The starting design is a 66-residue minibinder of two helices, set against a largely hydrophobic surface of a SpoIIAA-like protein from the Chryseobacterium group.

Target sequence: MITKINDVPETLVAFKASEEVVADDFKNIVMPEVSKFTEKHDYLNYMLILDTDISNFSIGAWLNDMALGLQELKNWHRVAIVSDNDLIDSATKIFNTVTIGEFKVFKHKDIEEAKKWASQPKIRE

Starting binder sequence: PSIEEQAKELAKEMAKEMAELAKEIVKEEEGEIDEEKVERIIYILNNVFGPMLLQIAYIFVAKANQ

This is the structural model for those sequences.
């Protein structure tokens, strides 16, 4: 399941993934909150805390089901992934080669640093 | 094709590129392709980063169609 984290600056939208994570968690929880964030800001600052094993995520096939709402998203600015899984670091480096914005991995012990880093407002362009 | 259909195709191409990068990184670090490690990285890319990839692809396609 995915739950919104409210103990963050208003310049950051943050979530925690726990137990089983399915496509509906992103569609029904993450995407509406991201949409609200981008109504207020010209950018997206995002954090996802992984409090479950990656094997509990079963959403990879949803890319073939593009029923997710198309929204006018602003530029992704900073994305923090909180995980102690070393393969997340490798995946994040790969993802940075095809994305816009800056993606960074933090360990659970560094969660407050992740919040600080990911909450920096984007300089207007 | 619609912007949504173009974004789906771009996201698929970006996912293919990332899968090849996963093979290259594993081969470079270990001297050979460890298929289990590659599969784990691809799983993370699809299941953790997948929703973001679609949204990013949509932004690229929308800008290209201006």
């Amino acid at each position: 399941m995915i739950t919104k984290i409210n103990d963050v600056p208003e310049t950051l939208v943050a979530f925690k993934a726990s137990e089983e994570v399915v496509a509906d968690d992103f569609k029904n929880i993450v995407m509406p909150e991201v949409s609200k964030f981008t109504e207020k800001h010209d950018y997206l600052n995002y954090m996802l805390i992984l409090d479950t094993d990656i094997s509990n995520f079963s959403i990879g096939a949803w890319l073939n089901d593009m029923a997710l709402g198309l929204q006018e998203l602003k530029n992704w600015h900073r994305v923090a992934i909180v995980s102690d899984n070393d393969l997340i670091d490798s995946a994040t480096k790969i993802f940075n080669t095809v994305t816009i914005g800056e993606f960074k991995v933090f360990k659970h012990k560094d969660i407050e640093e992740a919040k600080k880093w990911a909450s920096q407002p984007k300089i207007r362009e | 094709p619609s912007i949504e259909e173009q974004a789906k195709e771009l996201a698929k191409e970006m996912a293919k590129e990332m899968a090849e990068l996963a093979k290259e990184i594993v081969k470079e670090e270990e001297g050979e392709i460890d298929e289990e490690k590659v599969e784990r990285i691809i799983y993370i890319l699809n299941n953790v980063f997948g929703p973001m990839l679609l949204q990013i692809a949509y932004i690229f396609v929308a800008k290209a169609n201006q």

The binder's second helix supplies most of the interface. Its Ile44 sits among target Ile54, Leu87, Ile88 and Ala91, its Asn47 hydrogen-bonds to the target backbone, and its Phe49 and Met52 both meet target Phe95 and Phe103. The first helix lies alongside, covering target Ile94 and Val98. All structures and binding outcomes here are computed predictions, not laboratory measurements.

Each trial edits the best binder so far, called the incumbent.

## Trial 1

Problem: Would tyrosine in place of Lys63 likely compromise the binder's hold on the target?

Solution: Yes, the predicted hold weakens, and the edit is dropped. Lys63 only grazes target Asn75, and tyrosine finds no lasting partner. Binder Ile59 gains contact with target Lys74, so the contacts do not readily explain the decline.

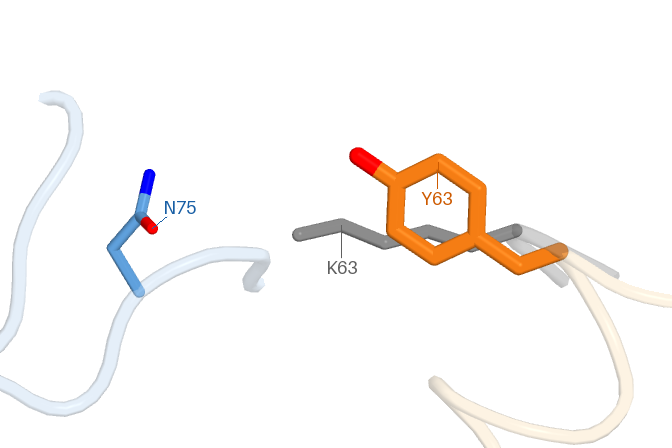
Tyrosine in place of Lys63 near target Asn75, with the old side chain gray, the new one orange and target residues blue. Dashes in these pictures mark polar contacts in a single prediction; the description keeps to bonds found in a majority of the models.

## Trial 2

Problem: Evaluate leucine in place of Glu4, together with tyrosine in place of Leu45.

Solution: The pair probably underperforms the incumbent by far and is discarded. Glu4 originally touches target Leu70, while Leu45 rests on target Ala91 and Ile94. The variant cannot be placed reliably. A bulky tyrosine may crowd the target helix, but neither edit is tested alone.

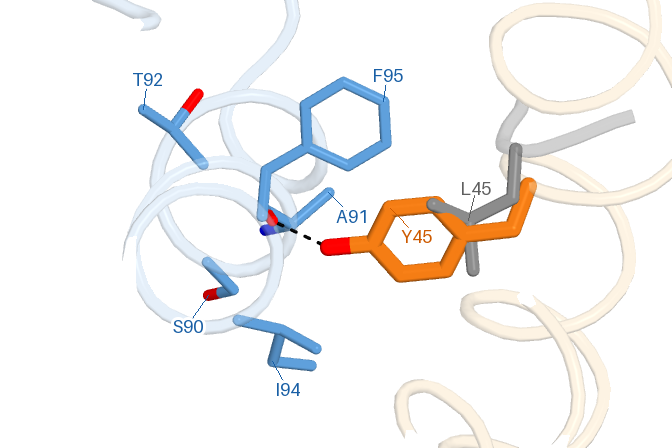
Tyrosine in place of Leu45, with target Ala91, Ile94 and Phe95.

## Trial 3

Problem: Does the binder bind better with isoleucine in place of Leu53?

Solution: No, predicted binding is worse, so leucine stays. Both side chains contact target Phe95. Isoleucine branches closer to the backbone, which may suit the helix or the neighboring ring less well.

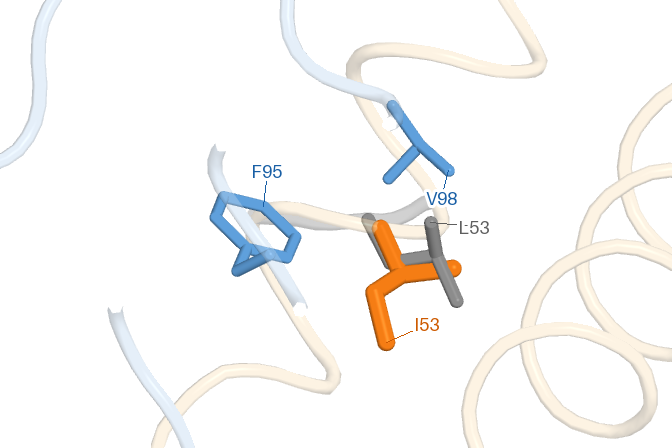
Isoleucine in place of Leu53, with target Phe95 and Val98.

## Trial 4

Problem: Would phenylalanine in place of Met52 likely loosen the binder's hold?

Solution: Unlikely; the hold is predicted to tighten, and this becomes the incumbent. Phenylalanine keeps methionine's contacts with target Tyr46, Trp76, Phe95 and Phe103 and adds Leu73 and Val79. A rigid ring seems to fill this aromatic pocket better, even though binder Val48 loses target Phe57 and binder Tyr58 loses target Leu70.

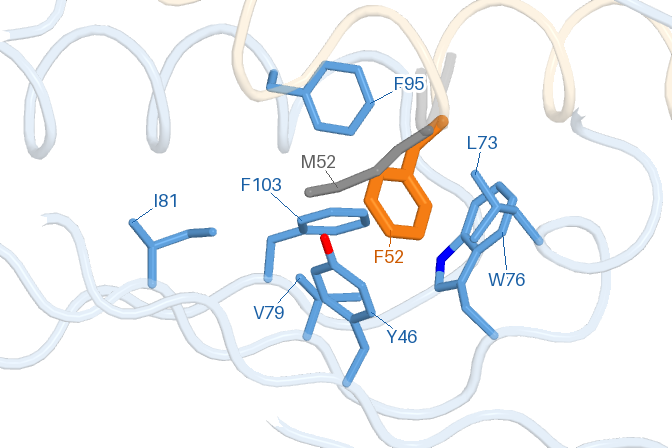
Phenylalanine in place of Met52, with target Tyr46, Leu73, Trp76, Val79, Phe95 and Phe103.

## Trial 5

Problem: Evaluate valine in place of Met18 against the incumbent.

Solution: It probably falls far short and is not kept. Methionine spans target Ile94, Phe95 and Val98, whereas valine reaches only Val98. Binder Met14, Ile56 and Phe60 also lose contacts, though others appear elsewhere. Valine's short reach and poorer fit to helices may both matter.

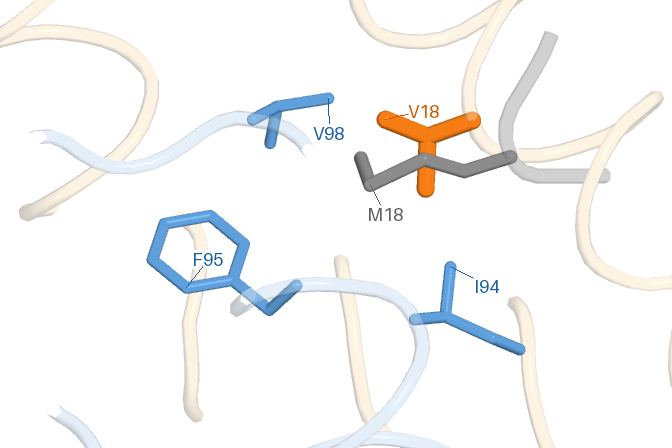
Valine in place of Met18, with target Ile94, Phe95 and Val98.

## Trial 6

Problem: Does binding improve with arginine in place of Ile44 and leucine in place of Phe52?

Solution: No, it is predicted to be far worse, and the incumbent stands. Both original residues occupy hydrophobic pockets, and the variant has no dependable placement. Arginine may bury a charge near target Ile54 and Ile88, while leucine may underfill the aromatic pocket. Their effects cannot be separated.

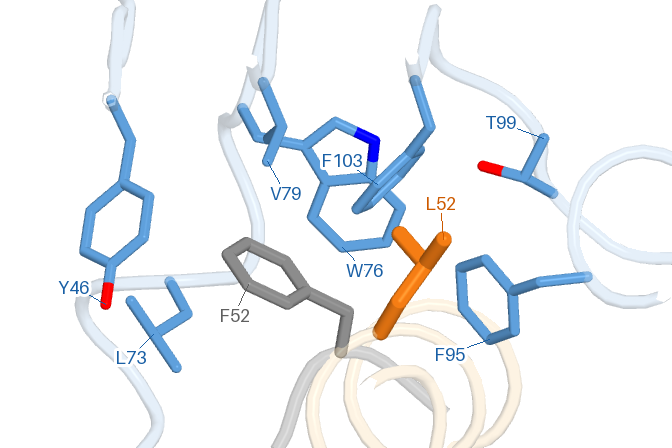
Leucine in place of Phe52, overlaid on the earlier design's pose, with target Tyr46, Trp76, Phe95 and Phe103.

## Trial 7

Problem: Would tryptophan in place of Leu53 likely compromise the hold?

Solution: Yes, the modelled hold is weaker, and leucine remains. The larger ring still contacts only target Phe95. Binder Lys8 gains a hydrogen bond to the backbone of target Asn64, but binder Met14 loses target Val98. With isoleucine also disfavored, this position appears sensitive to shape.

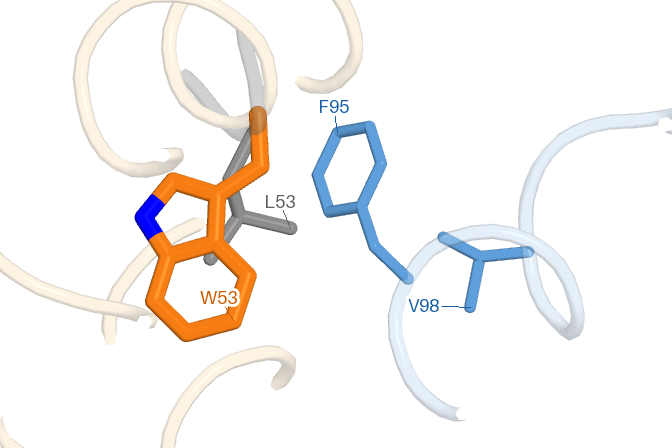
Tryptophan in place of Leu53, with target Phe95 and Val98.

## Trial 8

Problem: Evaluate how asparagine in place of Pro51 affects the binder.

Solution: It probably underperforms the incumbent badly, so proline stays. The position's contact shifts from target Leu63 to Met66, and binder Ile56 loses target Trp76. Proline's compact nonpolar ring, or the local shape it imposes, may help seat the helix.

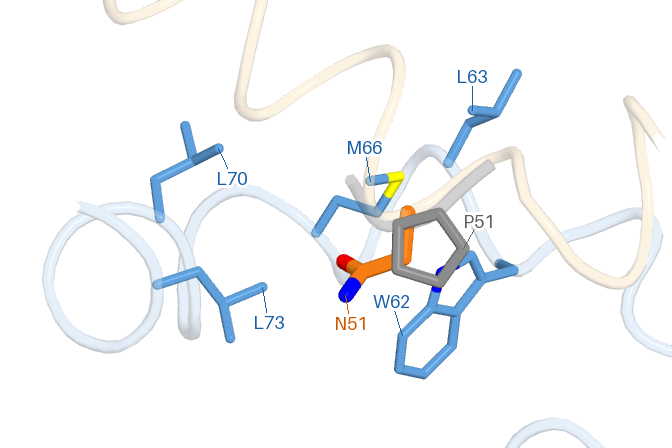
Asparagine in place of Pro51, with target Trp62, Leu63 and Met66.

## Trial 9

Problem: Does the binder bind better with glutamate in place of Met18?

Solution: Yes, predicted binding improves, and the edit carries forward. Glutamate gives up target Phe95 but keeps Ile94 and Val98, plausibly laying its carbon stem against them with its charge toward water. Binder Lys8 bonds to the backbone of target Asn64, and binder Met14 and Val48 gain contacts while Phe49 and Phe60 lose some. The benefit may therefore be partly indirect.

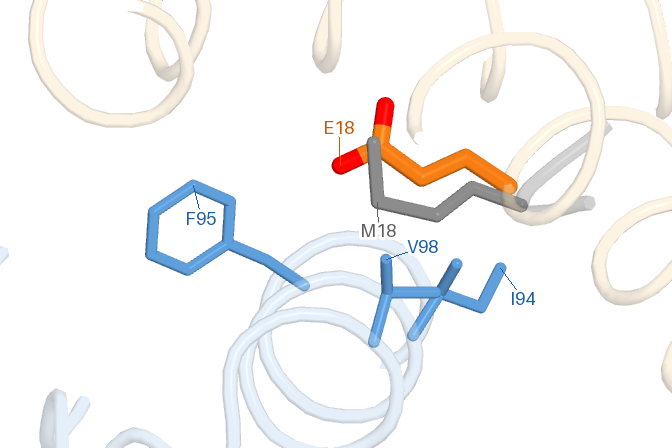
Glutamate in place of Met18, with target Ile94, Phe95 and Val98.

## Trial 10

Problem: Would lysine in place of Leu54 and asparagine in place of Gln55 likely weaken the hold?

Solution: Unlikely; the predicted hold stays about the same, and the incumbent is retained. Lysine trades packing against target Met66 and Ala67 for hydrogen bonds to the backbone of Leu63 and Asn64. Asparagine preserves glutamine's bonds to the backbone of target Leu70 and Leu73 and adds one to Trp76. The new bonds may merely repay the cost of taking polar groups out of water.

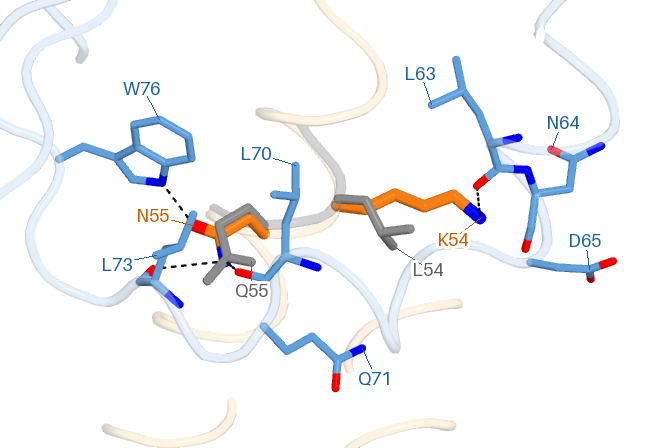
Lysine in place of Leu54 and asparagine in place of Gln55, with target Leu63, Asn64, Leu70, Leu73 and Trp76.

## Trial 11

Problem: Evaluate aspartate in place of Glu18 against the incumbent.

Solution: It probably does far worse, so glutamate stays. Aspartate still touches target Ile94 and Val98, but binder Met14 loses target Thr99 and binder Leu45 loses target Phe95. Charge alone seems insufficient: aspartate is one carbon shorter, favors helices less, and may hold its charge too near the nonpolar surface.

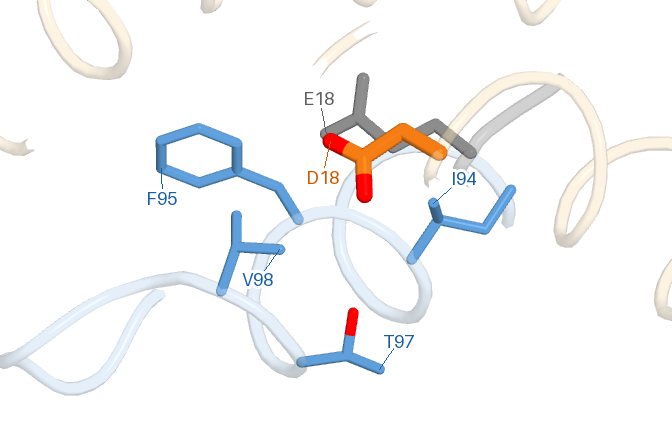
Aspartate in place of Glu18, with target Ile94, Phe95 and Val98.

## Trial 12

Problem: Does binding improve with methionine in place of Leu54 and threonine in place of Ile56?

Solution: Yes, it is predicted to improve, and both edits enter the incumbent. Methionine keeps target Ala67 and exchanges Met66 for Asn64. Threonine gives up target Trp76 and Phe95 but hydrogen-bonds to Thr99, which isoleucine could only lean against. Binder Phe49 and Phe52 regain target Ile81 and Leu73 respectively, while some other contacts lapse. The rings may be settling deeper, but neither edit can take sole credit.

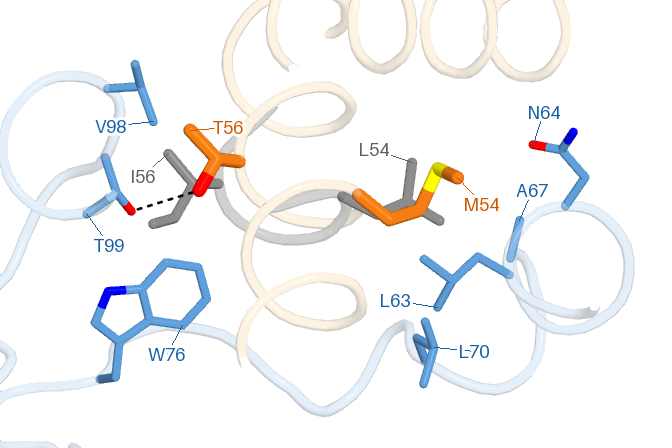
Methionine in place of Leu54 and threonine in place of Ile56, with target Asn64, Ala67, Trp76 and Thr99.

## Trial 13

Problem: Would leucine in place of Asn47 and tyrosine in place of Pro51 likely compromise the hold?

Solution: Yes, a severe loss is predicted, and both are dropped. Leucine touches target Ile54 and Phe57 but cannot reproduce asparagine's hydrogen bonds to the backbone of Ile59 and Gly60. Proline nestles against target Phe26, Ile59 and Leu63, whereas tyrosine only brushes Met66 and Gly69. Either change could unseat the helix.

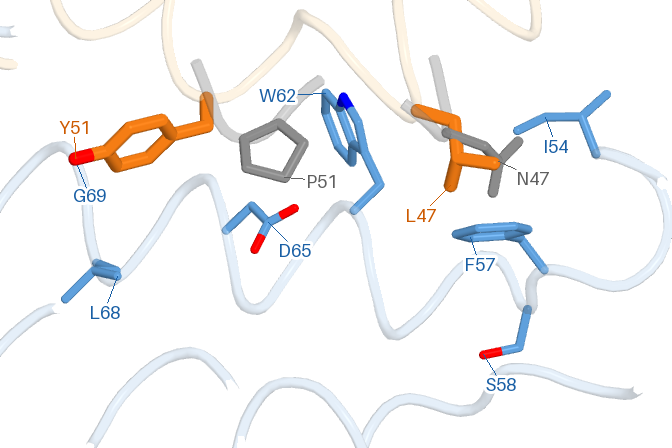
Leucine in place of Asn47 and tyrosine in place of Pro51, with target Ile54, Phe57, Trp62 and Gly69.

## Trial 14

Problem: Evaluate glutamine in place of Lys12, combined with leucine in place of Thr56.

Solution: The pair probably underperforms the incumbent and is set aside. Position 12 has no stable target partner in either form. Leucine adds packing against target Trp76 and Phe95 but forfeits the hydrogen bond to Thr99, and binder Phe49 loses target Ile81. This suggests a preference for threonine, although an indirect effect from position 12 remains possible.

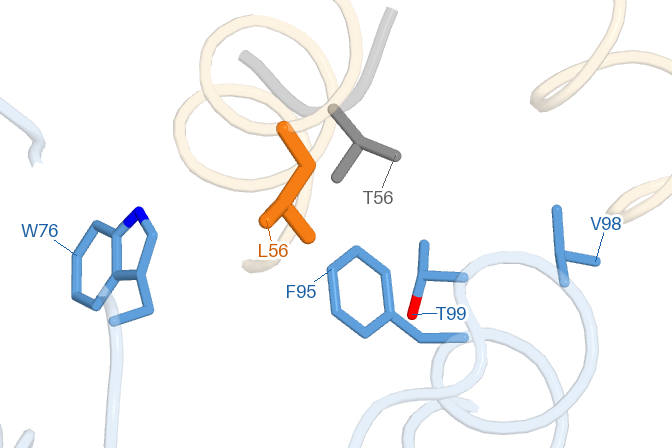
Leucine in place of Thr56, with target Trp76, Phe95 and Thr99.

## Trial 15

Problem: Does the binder bind better with methionine in place of Glu18 and valine in place of Gln55?

Solution: No, computed binding is worse, and neither is kept. Methionine recovers target Phe95, and valine adds target Lys74 to glutamine's partners Leu70, Leu73 and Trp76. These added contacts do not explain the decline. It agrees with the earlier preference for Glu18, though valine may contribute.

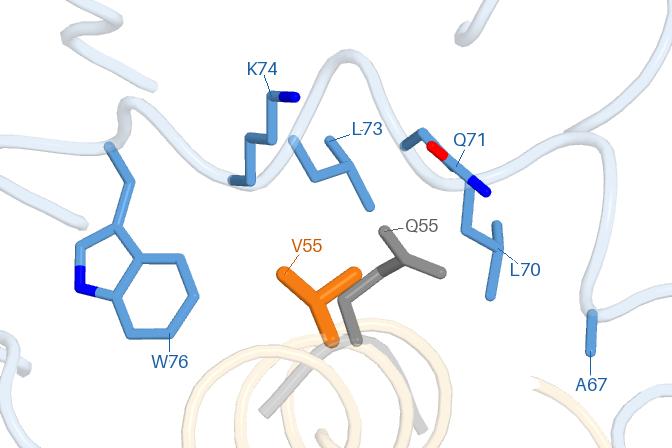
Valine in place of Gln55, with target Leu70, Leu73, Lys74 and Trp76.

## Trial 16

Problem: Would tyrosine in place of Ile44 and phenylalanine in place of Leu45 likely loosen the hold?

Solution: Yes, the expected hold is much weaker, and the incumbent stands. The original aliphatic pair fits along the target helix from Leu87 to Phe95. With two rings there, no reliable bound arrangement emerges. Crowding is a plausible cause, from either edit or both.

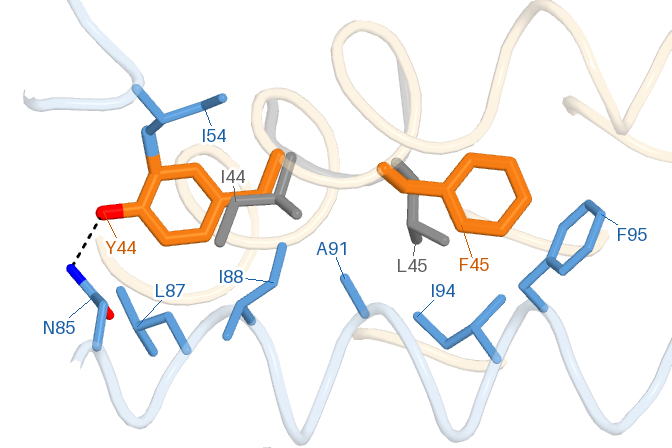
Tyrosine in place of Ile44 and phenylalanine in place of Leu45, with target Ile54, Leu87, Ala91 and Ile94.

## Trial 17

Problem: Evaluate how methionine in place of Ala22 affects the binder.

Solution: It probably trails the incumbent by a wide margin, so alanine stays. Alanine scarcely reaches target Ile94, while methionine lies against Ser90 and Ile94. However, binder Ile41 loses target Ser90 and Ala91, and binder Ile44 also loses Ala91. The longer side chain may prop the second helix away from the target.

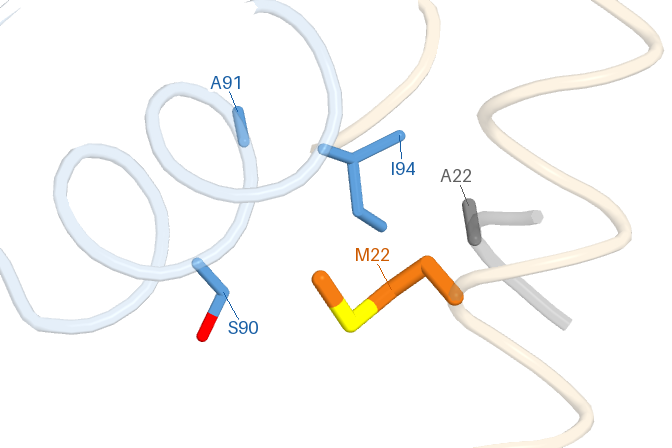
Methionine in place of Ala22, with target Ser90, Ala91 and Ile94.

## Trial 18

Problem: Does binding improve with isoleucine in place of Leu45 and tyrosine in place of Asn47?

Solution: No, it is predicted to be much worse, and both are discarded. Isoleucine keeps target Ala91 and Ile94 but misses Phe95. Tyrosine spreads over target Phe57, Ile59, Gly60 and Trp62, retaining the backbone bond to Gly60 but losing that to Ile59. Binder Thr56 also loses its bond to target Thr99. The extra packing apparently cannot offset these losses.

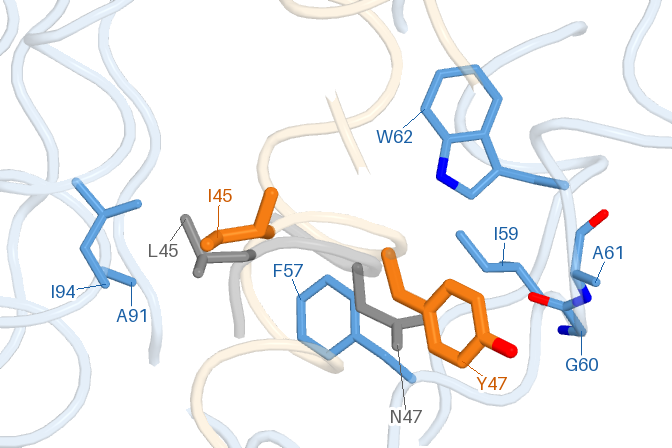
Isoleucine in place of Leu45 and tyrosine in place of Asn47, with target Ile59, Gly60, Trp62, Ala91 and Ile94.

## Trial 19

Problem: Would valine in place of Ile44 likely compromise the hold?

Solution: Yes, the predicted hold drops sharply, and isoleucine stays. Valine retains target Ile54, Ile88 and Ala91 but no longer reaches Leu87. Binder Ile41 also loses target Leu87, and binder Phe52 loses target Leu73. Removing just one carbon appears to loosen packing well beyond this pocket.

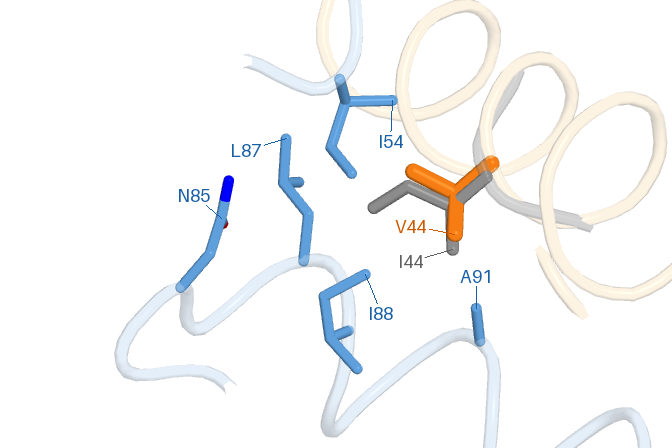
Valine in place of Ile44, with target Ile54, Leu87, Ile88 and Ala91.

## The resulting design

The best design comes from trial 12 and is predicted to bind far better than the start. It carries glutamate in place of Met18, phenylalanine in place of Met52, methionine in place of Leu54 and threonine in place of Ile56.

Final binder sequence: PSIEEQAKELAKEMAKEEAELAKEIVKEEEGEIDEEKVERIIYILNNVFGPFLMQTAYIFVAKANQ

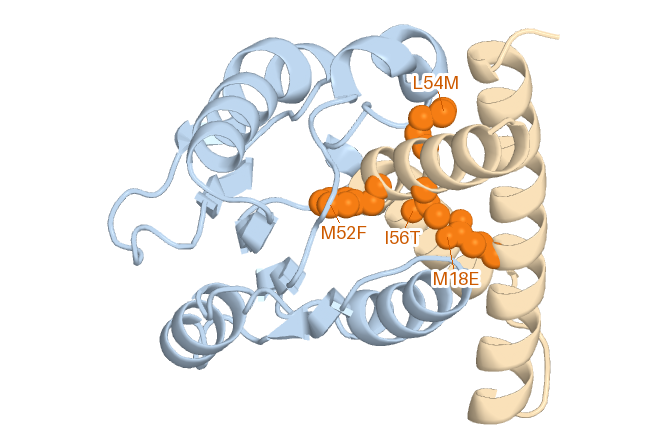
The final complex, with the target pale blue, the binder pale orange and side chains that differ from the start as orange spheres.

The predictions favor a closely fitted hydrophobic face on the binder's second helix. Phe52 fills the pocket around target Tyr46, Trp76, Phe95 and Phe103, beside binder Phe49, which no trial varies. Binder Ile44 reaches target Leu87, and binder Leu45 and Leu53 meet target Phe95.

Around that core, they favor glutamate at binder position 18, a small residue at 22 and proline at 51. They also favor binder Asn47 bonding to the target backbone, Thr56 bonding to target Thr99, and binder Met54 beside target Ala67, though these choices, like Leu45, are tested only in paired edits.

The predictions argue against shortening binder positions 18 or 44, enlarging 22, reshaping 53, or placing rings at 44 and 45 together. Extra contact at one position is a poor guide by itself: the favored side chains fit their own sites while leaving the hydrophobic core seated.